Nanobody swaps against a Helicobacter dihydroneopterin aldolase/epimerase domain-containing protein

Target sequence: MSNLTLNNSKQDSAHCVLESKPYTICLEDFILEVIIGILPSEREKAQKILINAEFIWNPKIQAQCEDSMNLDKREDFLDYRDLREFIKESFARQFGLLEEAQSYFYREIPLRFPQIKEFWIKITKLEIFEDCKVSIKINYQK

Starting nanobody, numbered sequentially along the chain: DVQLVESGGGLVQPGGSLRLSCAASESLFRFNNMAWYRQGPGEQRELVAVITFNGDTNYADSVKGRFTISRDNAKNMVYLLMSNLRPEDTAVYYCNRNSRSPWGQGTQVTVSS

Computed backbone of the complex, before any changes:
């Protein structure tokens, strides 16, 4: 144990970073009522949209190995509530096209959530046609 | 009960430097990404920089290479070192955890000759 490349506390003290297996946070069937669309009726009345998304991330474990105690060990964390809230709050911008919303998420999610390596978001207008639903999906990789 | 206190703003000439500080309560700080935002007159609040609890960072394109975010997890502090300041950096600067209310009062940065 002491002779692994992590042979004593001095060598381990401040720079031990490990990656765990990837996790996926799934937002499933997230319904919002929002102002979106370019038609006059869409600008005046909120419509239901359905959001499905997956966010892929690998937690990093940063261990500080001090002489007698490892009191500062920490696990990396990505709170799915922050992702949900960011998506919800973003629609206060009252995007025109669905593509505008997706461009915003494509730019902002990786900036705000550096832990995320890959994601996709699918936004579906539920009320646009009697005989079908329409969605725009984006995929992001670092 | 105030949970976020931003400080360190002021009046500075173009090309100058400032260091902003943010004191956060442990509940806002622990395990969370922390970020700096700014809001100019009549503008929406925009992300400036983010730092994860493990120290990974991202920056808005407008500030890359000029601003540095850092954190002191033992003191629940987040910092923004701003260098080579420009008039367009004039704004109220806020720190916050990513995507979560509440907001502090912010600290004003004014860059002008």
């Amino acid at each position: 144990m002491s002779n692994l490349t992590l042979n004593n506390s001095k060598q381990d003290s401040a720079h031990c970073v490990l990656e765990s297996k990837p996790y996926t946070i799934c937002l499933e069937d997230f319904i919002l009522e929002v102002i979106i669309g370019i038609l006059p009726s869409e600008r005046e009345k909120a419509q239901k949209i359905l959001i499905n998304a997956e966010f892929i991330w690998n937690p990093k474990i940063q261990a500080q190995c001090e002489d007698s105690m490892n009191l500062d060990k920490r696990e990396d964390f990505l709170d799915y509530r922050d992702l949900r809230e960011f998506i919800k709050e973003s629609f206060a911008r009252q995007f025109g096209l669905l593509e505008e919303a997706q461009s915003y998420f494509y730019r902002e999610i990786p900036l705000r959530f550096p832990q995320i390596k890959e994601f996709w978001i699918k936004i579906t207008k539920l009320e646009i046609f009697e005989d079908c639903k329409v969605s725009i999906k984006i995929n992001y990789q670092k | 009960d105030v949970q976020l206190v931003e400080s360190g703003g002021g009046l500075v000439q173009p090309g100058g430097s400032l260091r902003l500080s943010c004191a956060a309560s442990e509940s806002l700080f622990r395990f969370n990404n922390m970020a700096w935002y700014r809001q100019g007159p009549g503008e929406q609040r925009e992300l400036v920089a983010v730092i994860t609890f493990n120290g990974d960072t991202n920056y808005a394109d407008s500030v890359k290479g000029r601003f540095t975010i850092s954190r002191d997890n033992a003191k629940n502090m987040v910092y923004l070192l701003m260098s080579n300041l420009r008039p367009e950096d004039t704004a109220v600067y806020y720190c916050n955890r990513n995507s979560r209310s509440p907001w502090g009062q912010g600290t004003q940065v004014t860059v002008s000759s």

All structures and binding effects here are computed predictions, not measurements.

Trial 1. Q: True or false: a binder with F53D in CDR2 and S99K in CDR3 is predicted to bind about as well as the starting design? A: False; it fares far worse. Binder F53 has no stable contact beforehand, and S99 only grazes target E89. The variant cannot be placed reliably, so contacts do not explain the loss. The starting design remains the parent sequence, on which new swaps are made.

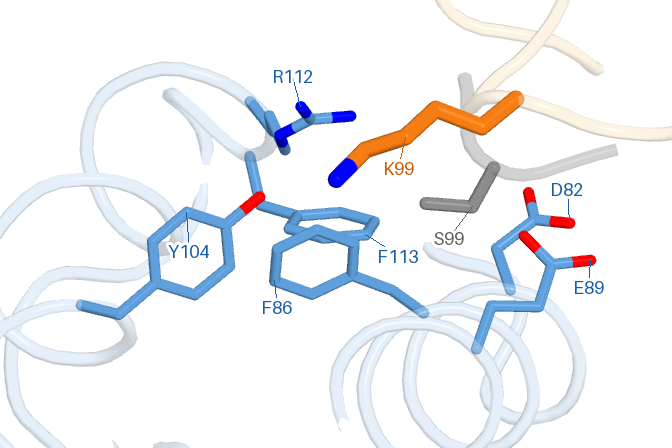
S99K overlaid on the earlier pose, with the old side chain gray, the new one orange, and target residues including F86, E89 and R112 blue. These views use one predicted model apiece and draw its polar contacts as dashes; the text goes by what most predictions agree on, which may be fewer bonds.

Trial 2. Q: Would N54S in CDR2 be worth keeping? A: Yes, predicted binding improves. Asparagine hydrogen-bonds to target D76; serine keeps that bond and adds one through its own backbone. The shorter side chain may let the loop settle closer, although binder D56 also comes near the like-charged D76. N54S joins the parent sequence.

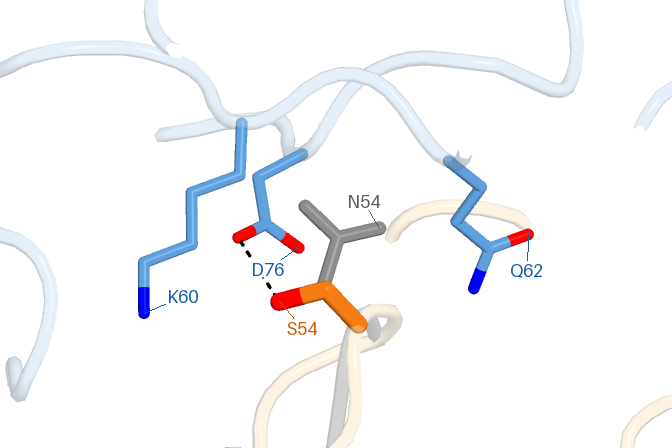
N54S with target K60, Q62 and D76.

Trial 3. Q: Can N33Q in CDR1 with R97G in CDR3 be regarded as beneficial? A: No, the pair is predicted to be inconsequential and is dropped. Binder position 33 shifts its hydrogen bond from target Q115 to the backbone of target R112. Removing R97 loses a salt bridge to target D79 but also a like-charge approach to target R81, effects that may cancel.

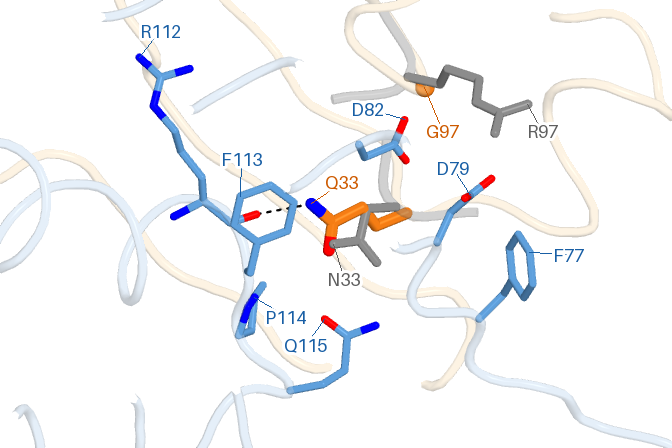
N33Q and R97G with target D79, R112 and Q115.

Trial 4. Q: True or false: S99A in CDR3 leaves modelled binding about equal to that of the parent sequence? A: True, and serine stays. Its light touch on target R112 disappears, as does the salt bridge from binder R97 to target D79, suggesting that neither matters much here.

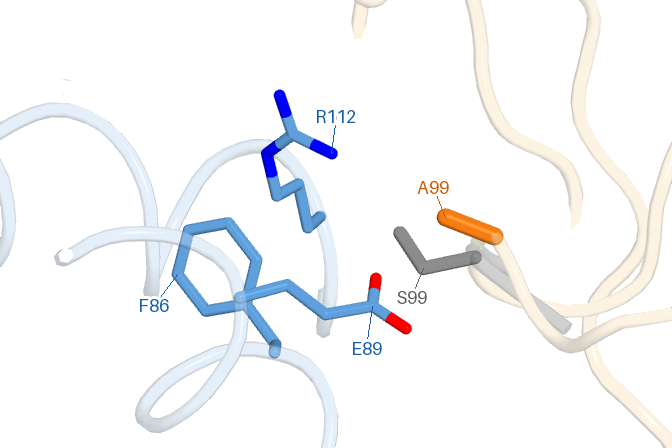
S99A with target F86, E89 and R112.

Trial 5. Q: If Y59H in CDR2 were adopted, would it be worth keeping? A: Not especially; predicted binding barely changes, so tyrosine stays. Either ring only brushes target L111, which probably leaves little to gain or lose.

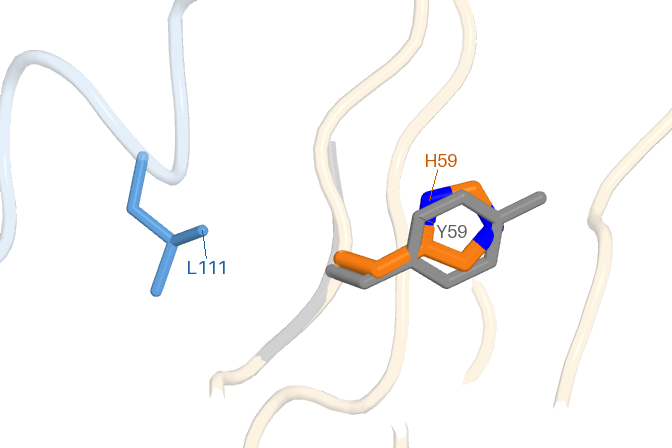
Y59H with target L111.

Trial 6. Q: Do S54D and Y59R, both in CDR2, help the binder engage the target? A: No, they are predicted to be detrimental and are discarded. Binder D54 gains a salt bridge to target K60, but gives up serine's hydrogen bonds to target D76 and sets a negative charge beside that acid. Binder R97 also loses its bridge to target D79. Position 59 still only skims target L111, so S54D is the likelier cause, though it is not tested alone.

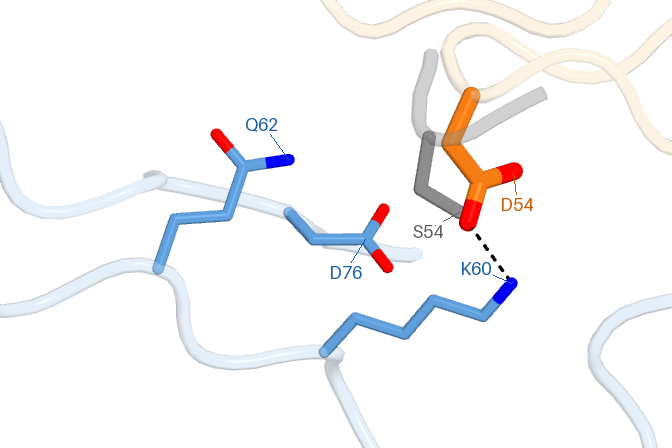
S54D with target K60, Q62 and D76.

Trial 7. Q: True or false: with F31L in CDR1, the variant and the parent sequence are expected to bind about equally? A: True, and the swap is not kept. Phenylalanine rests against target K73, whereas leucine meets target F77, apparently an even trade.

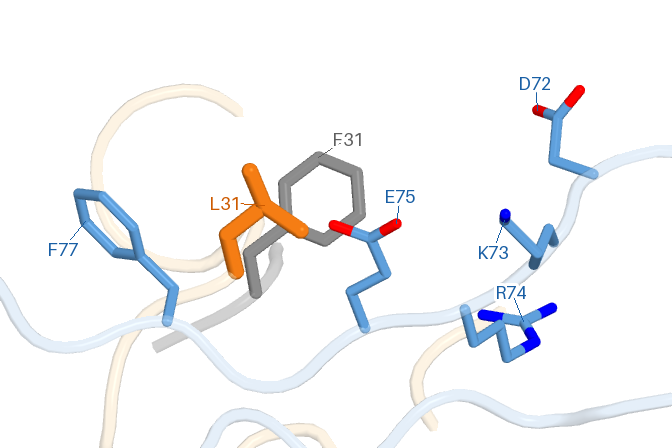
F31L with target K73, R74 and F77.

Trial 8. Q: Would the CDR1 swaps F29Q and N32S be worth adopting? A: Yes, computed binding improves, and both enter the parent sequence. Binder F29 has no lasting contact, while Q29 hydrogen-bonds through its backbone to target R74. Where binder N32 hardly reaches target F77, S32 lies against it and hydrogen-bonds to its backbone and to target Q115. These gains seem to outweigh losing binder S54's backbone bond and R97's salt bridge, but neither swap can be credited alone.

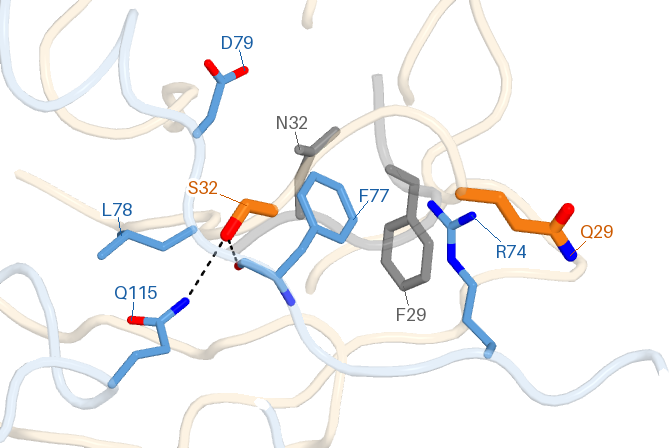
F29Q and N32S with target R74, F77 and Q115.

Trial 9. Q: Can N98I in CDR3 be regarded as beneficial? A: Yes, it is predicted to help and is carried forward. Asparagine contacts target F113, while isoleucine also reaches target D82 and R112, suggesting that its branched, nonpolar shape fills this spot better. Binder S99 now meets target F86, and binder R100 forms a salt bridge with target D79, although the CDR1 bonds to target R74 and Q115 lapse.

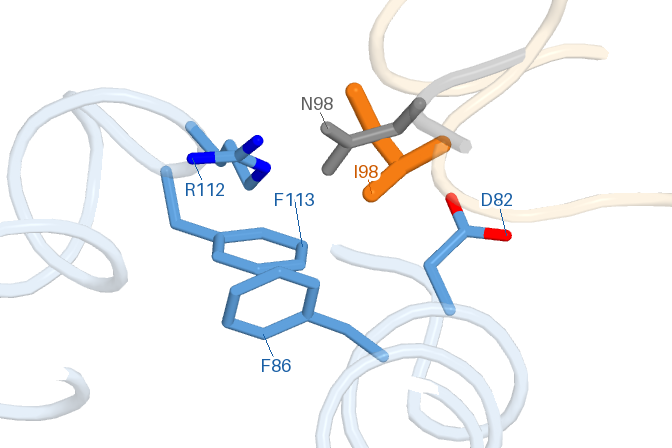
N98I with target D82, F86, R112 and F113.

Trial 10. Q: True or false: the I98L variant matches the parent sequence in predicted binding? A: False; it does worse, so isoleucine stays. Leucine touches the same target residues, D82, R112 and F113, but binder S99 loses contact with target F86. Both side chains are nonpolar and equal in size, so isoleucine's branch near the backbone may hold the loop in a better shape.

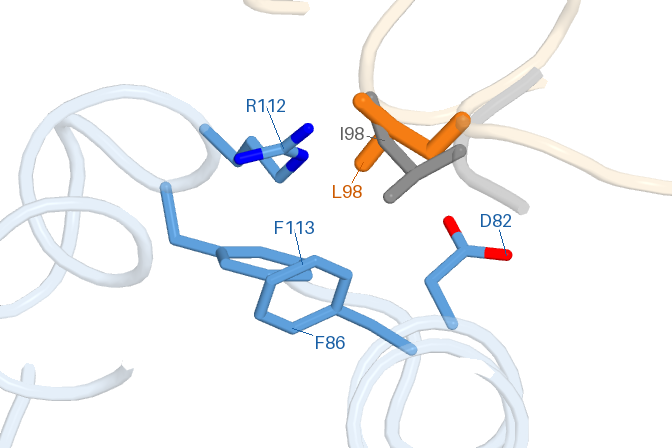
I98L with target D82, F86, R112 and F113.

Trial 11. Q: Would S32R in CDR1 with S54Y in CDR2 be worth keeping? A: No, predicted binding declines sharply. Arginine still lies against target F77 but loses the bond to its backbone. Tyrosine leaves target D76 to lean on target K60. Both sites probably suit a small hydrogen-bonding residue, though each swap's share of the loss is unknown.

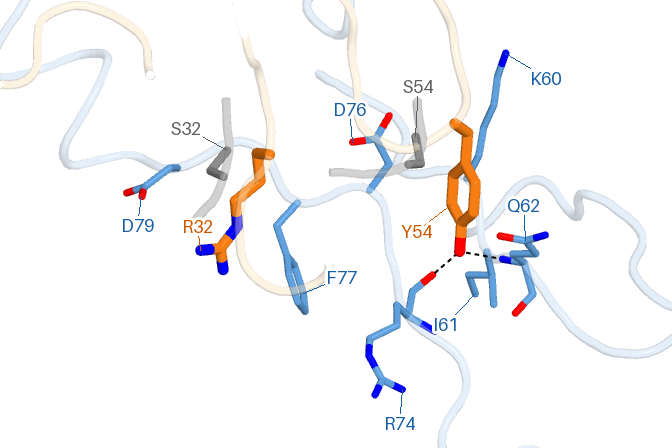
S32R and S54Y with target K60, D76 and F77.

Trial 12. Q: Is Y59L in CDR2 beneficial for engaging the target? A: No, its computed effect is negligible, and it is set aside. Leucine, like tyrosine, only grazes target L111, consistent with a position at the rim of the interface.

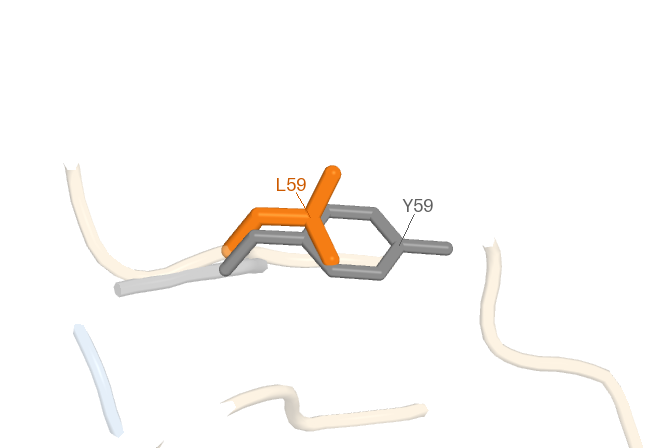
Y59L, with no target residue near enough to be drawn.

Trial 13. Q: True or false: D56Q in CDR2 leaves predicted binding about where it is? A: True, and aspartate stays. Its salt bridge with target K60 gives way to faint contacts with target K60, P114 and Q115. A new hydrogen bond from binder T52 to target D76 may compensate, or the bridge may simply contribute little.

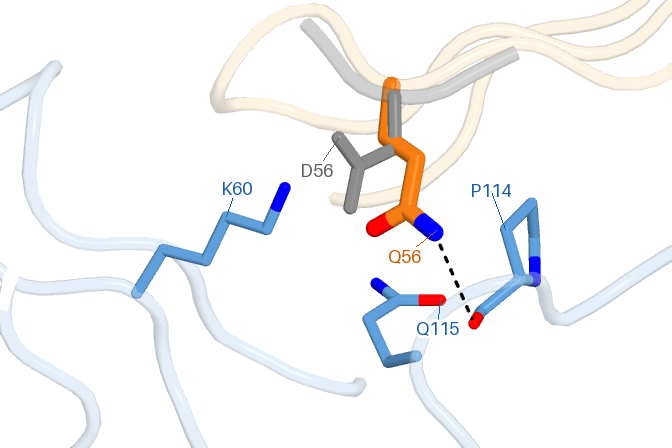
D56Q with target K60, P114 and Q115.

Trial 14. Q: If S32G in CDR1 were adopted, would it be worth keeping? A: No, modelled binding declines. Glycine loses the hydrogen bond to the backbone of target F77 and nearly all contact with that residue. Made alone, this swap points to a real contribution from the serine side chain.

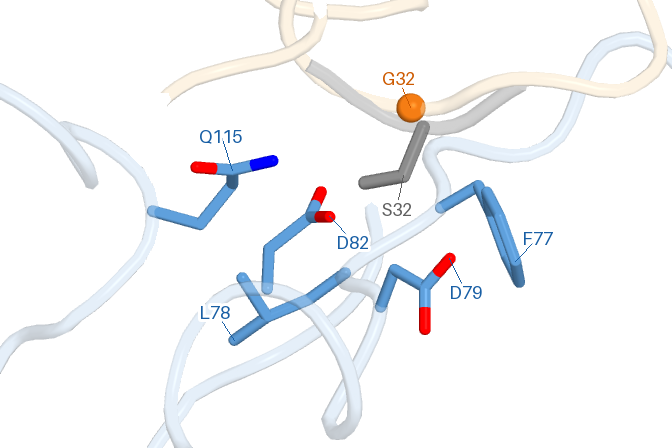
S32G with target F77, L78 and D79.

Trial 15. Q: Can F31V in CDR1 with T52R in CDR2 be considered beneficial? A: No, the pair is predicted to be highly detrimental and is dropped. In the parent sequence, F31 only brushes target F77, while T52 sits against target P114 and Q115. A long, charged arginine may not fit there, but the variant has no reliable modelled position to confirm this.

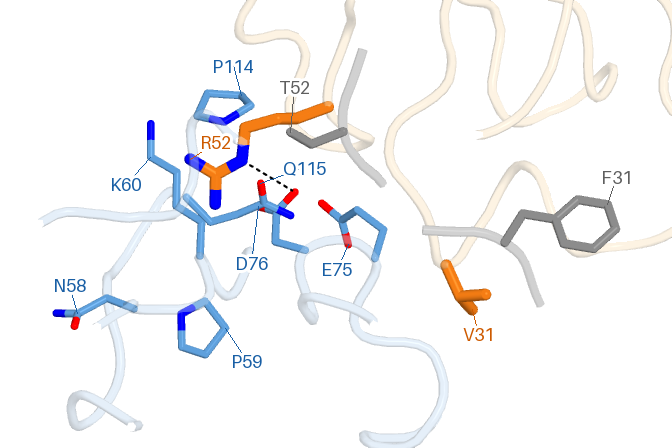
F31V and T52R with target K60, D76, P114 and Q115.

Trial 16. Q: True or false: with F53V and N58L in CDR2, expected binding stays about the same? A: False; it is far worse, and neither is kept. By now binder F53 lies along target R74 to F77, with a backbone hydrogen bond to D76. Binder N58 bonds to the backbone of target P110 and L111 and rests against L111 and P114. Valine offers less surface and leucine's side chain cannot hydrogen-bond, so either could be responsible; no dependable complex emerges to separate them.

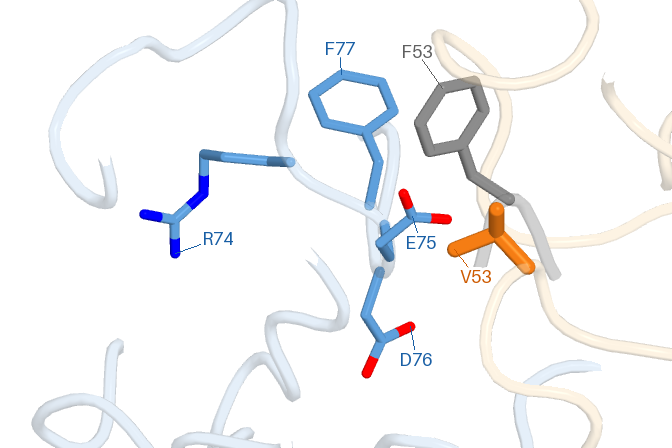
F53V with target R74, E75, D76 and F77.

Trial 17. Q: Would S32G in CDR1 with S54K in CDR2 be worth adopting? A: No, predicted binding falls. Glycine again loses its hold on target F77. Lysine lies against target E75 and D76 without serine's hydrogen bond, and binder D56 loses its bridge to target K60. Since S32G is unfavorable alone, lysine's own effect is unclear.

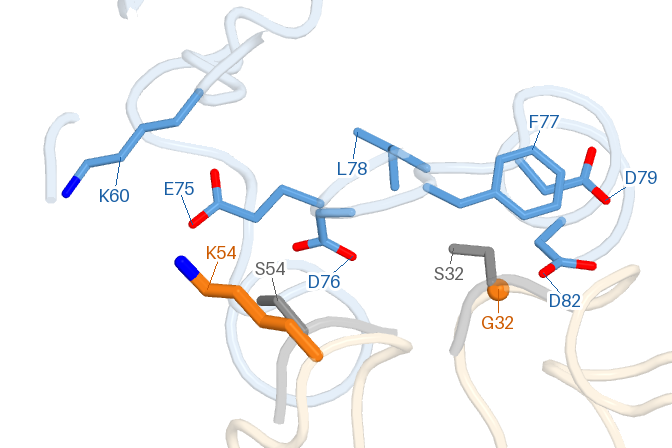
S32G and S54K with target K60, E75, D76 and F77.

Trial 18. Q: Do F31A and S32H in CDR1 benefit engagement of the target? A: No, they are computed to be detrimental and are left out. Alanine gains packing against target F77, and histidine touches target F77 and D79, but serine's bond to the F77 backbone is gone. Binder F53 also parts from target F77, and binder I98 from target D82. Histidine's bulk may be the cause, though the swaps are not tested separately.

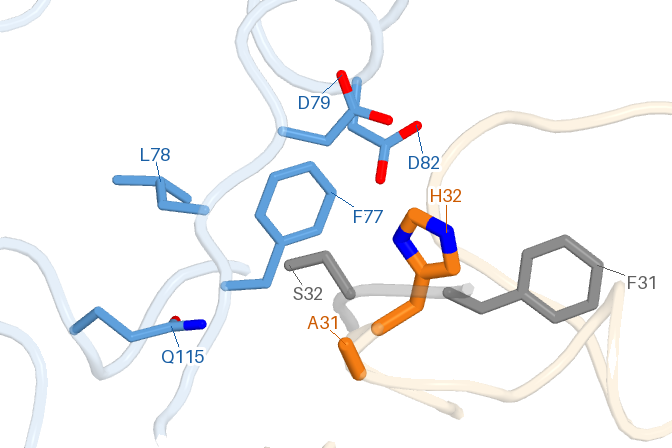
F31A and S32H with target F77, D79 and D82.

The best design carries F29Q, N32S, N54S and N98I. It has a confidently modelled interface and is predicted to bind far better than the start.

Final sequence: DVQLVESGGGLVQPGGSLRLSCAASESLQRFSNMAWYRQGPGEQRELVAVITFSGDTNYADSVKGRFTISRDNAKNMVYLLMSNLRPEDTAVYYCNRISRSPWGQGTQVTVSS

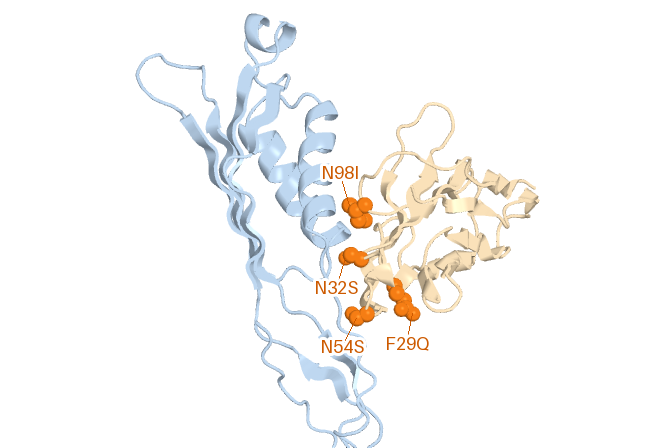
The whole final complex, with the target pale blue, the binder pale orange and the changed side chains as orange spheres.

Against the target loop around D76 and F77, the predictions favor small hydrogen-bonding side chains, namely serine at binder positions 32 and 54. Beside target D82, R112 and F113, they favor isoleucine at binder position 98 over asparagine or leucine. They also support retaining the binder's compact T52, aromatic F53 and hydrogen-bonding N58, although that evidence comes from paired swaps.

Other modelled contacts go untested alone: binder N33, L47 and V50 meet the target stretch from L111 to Q115, and binder R100 pairs with target D79 and D82. Binder positions 31, 56 and 59 tolerate the single swaps tried. The predictions argue against glycine at 32 and, less directly, against bulky residues at 32, aspartate or tyrosine at 54, and arginine at 52.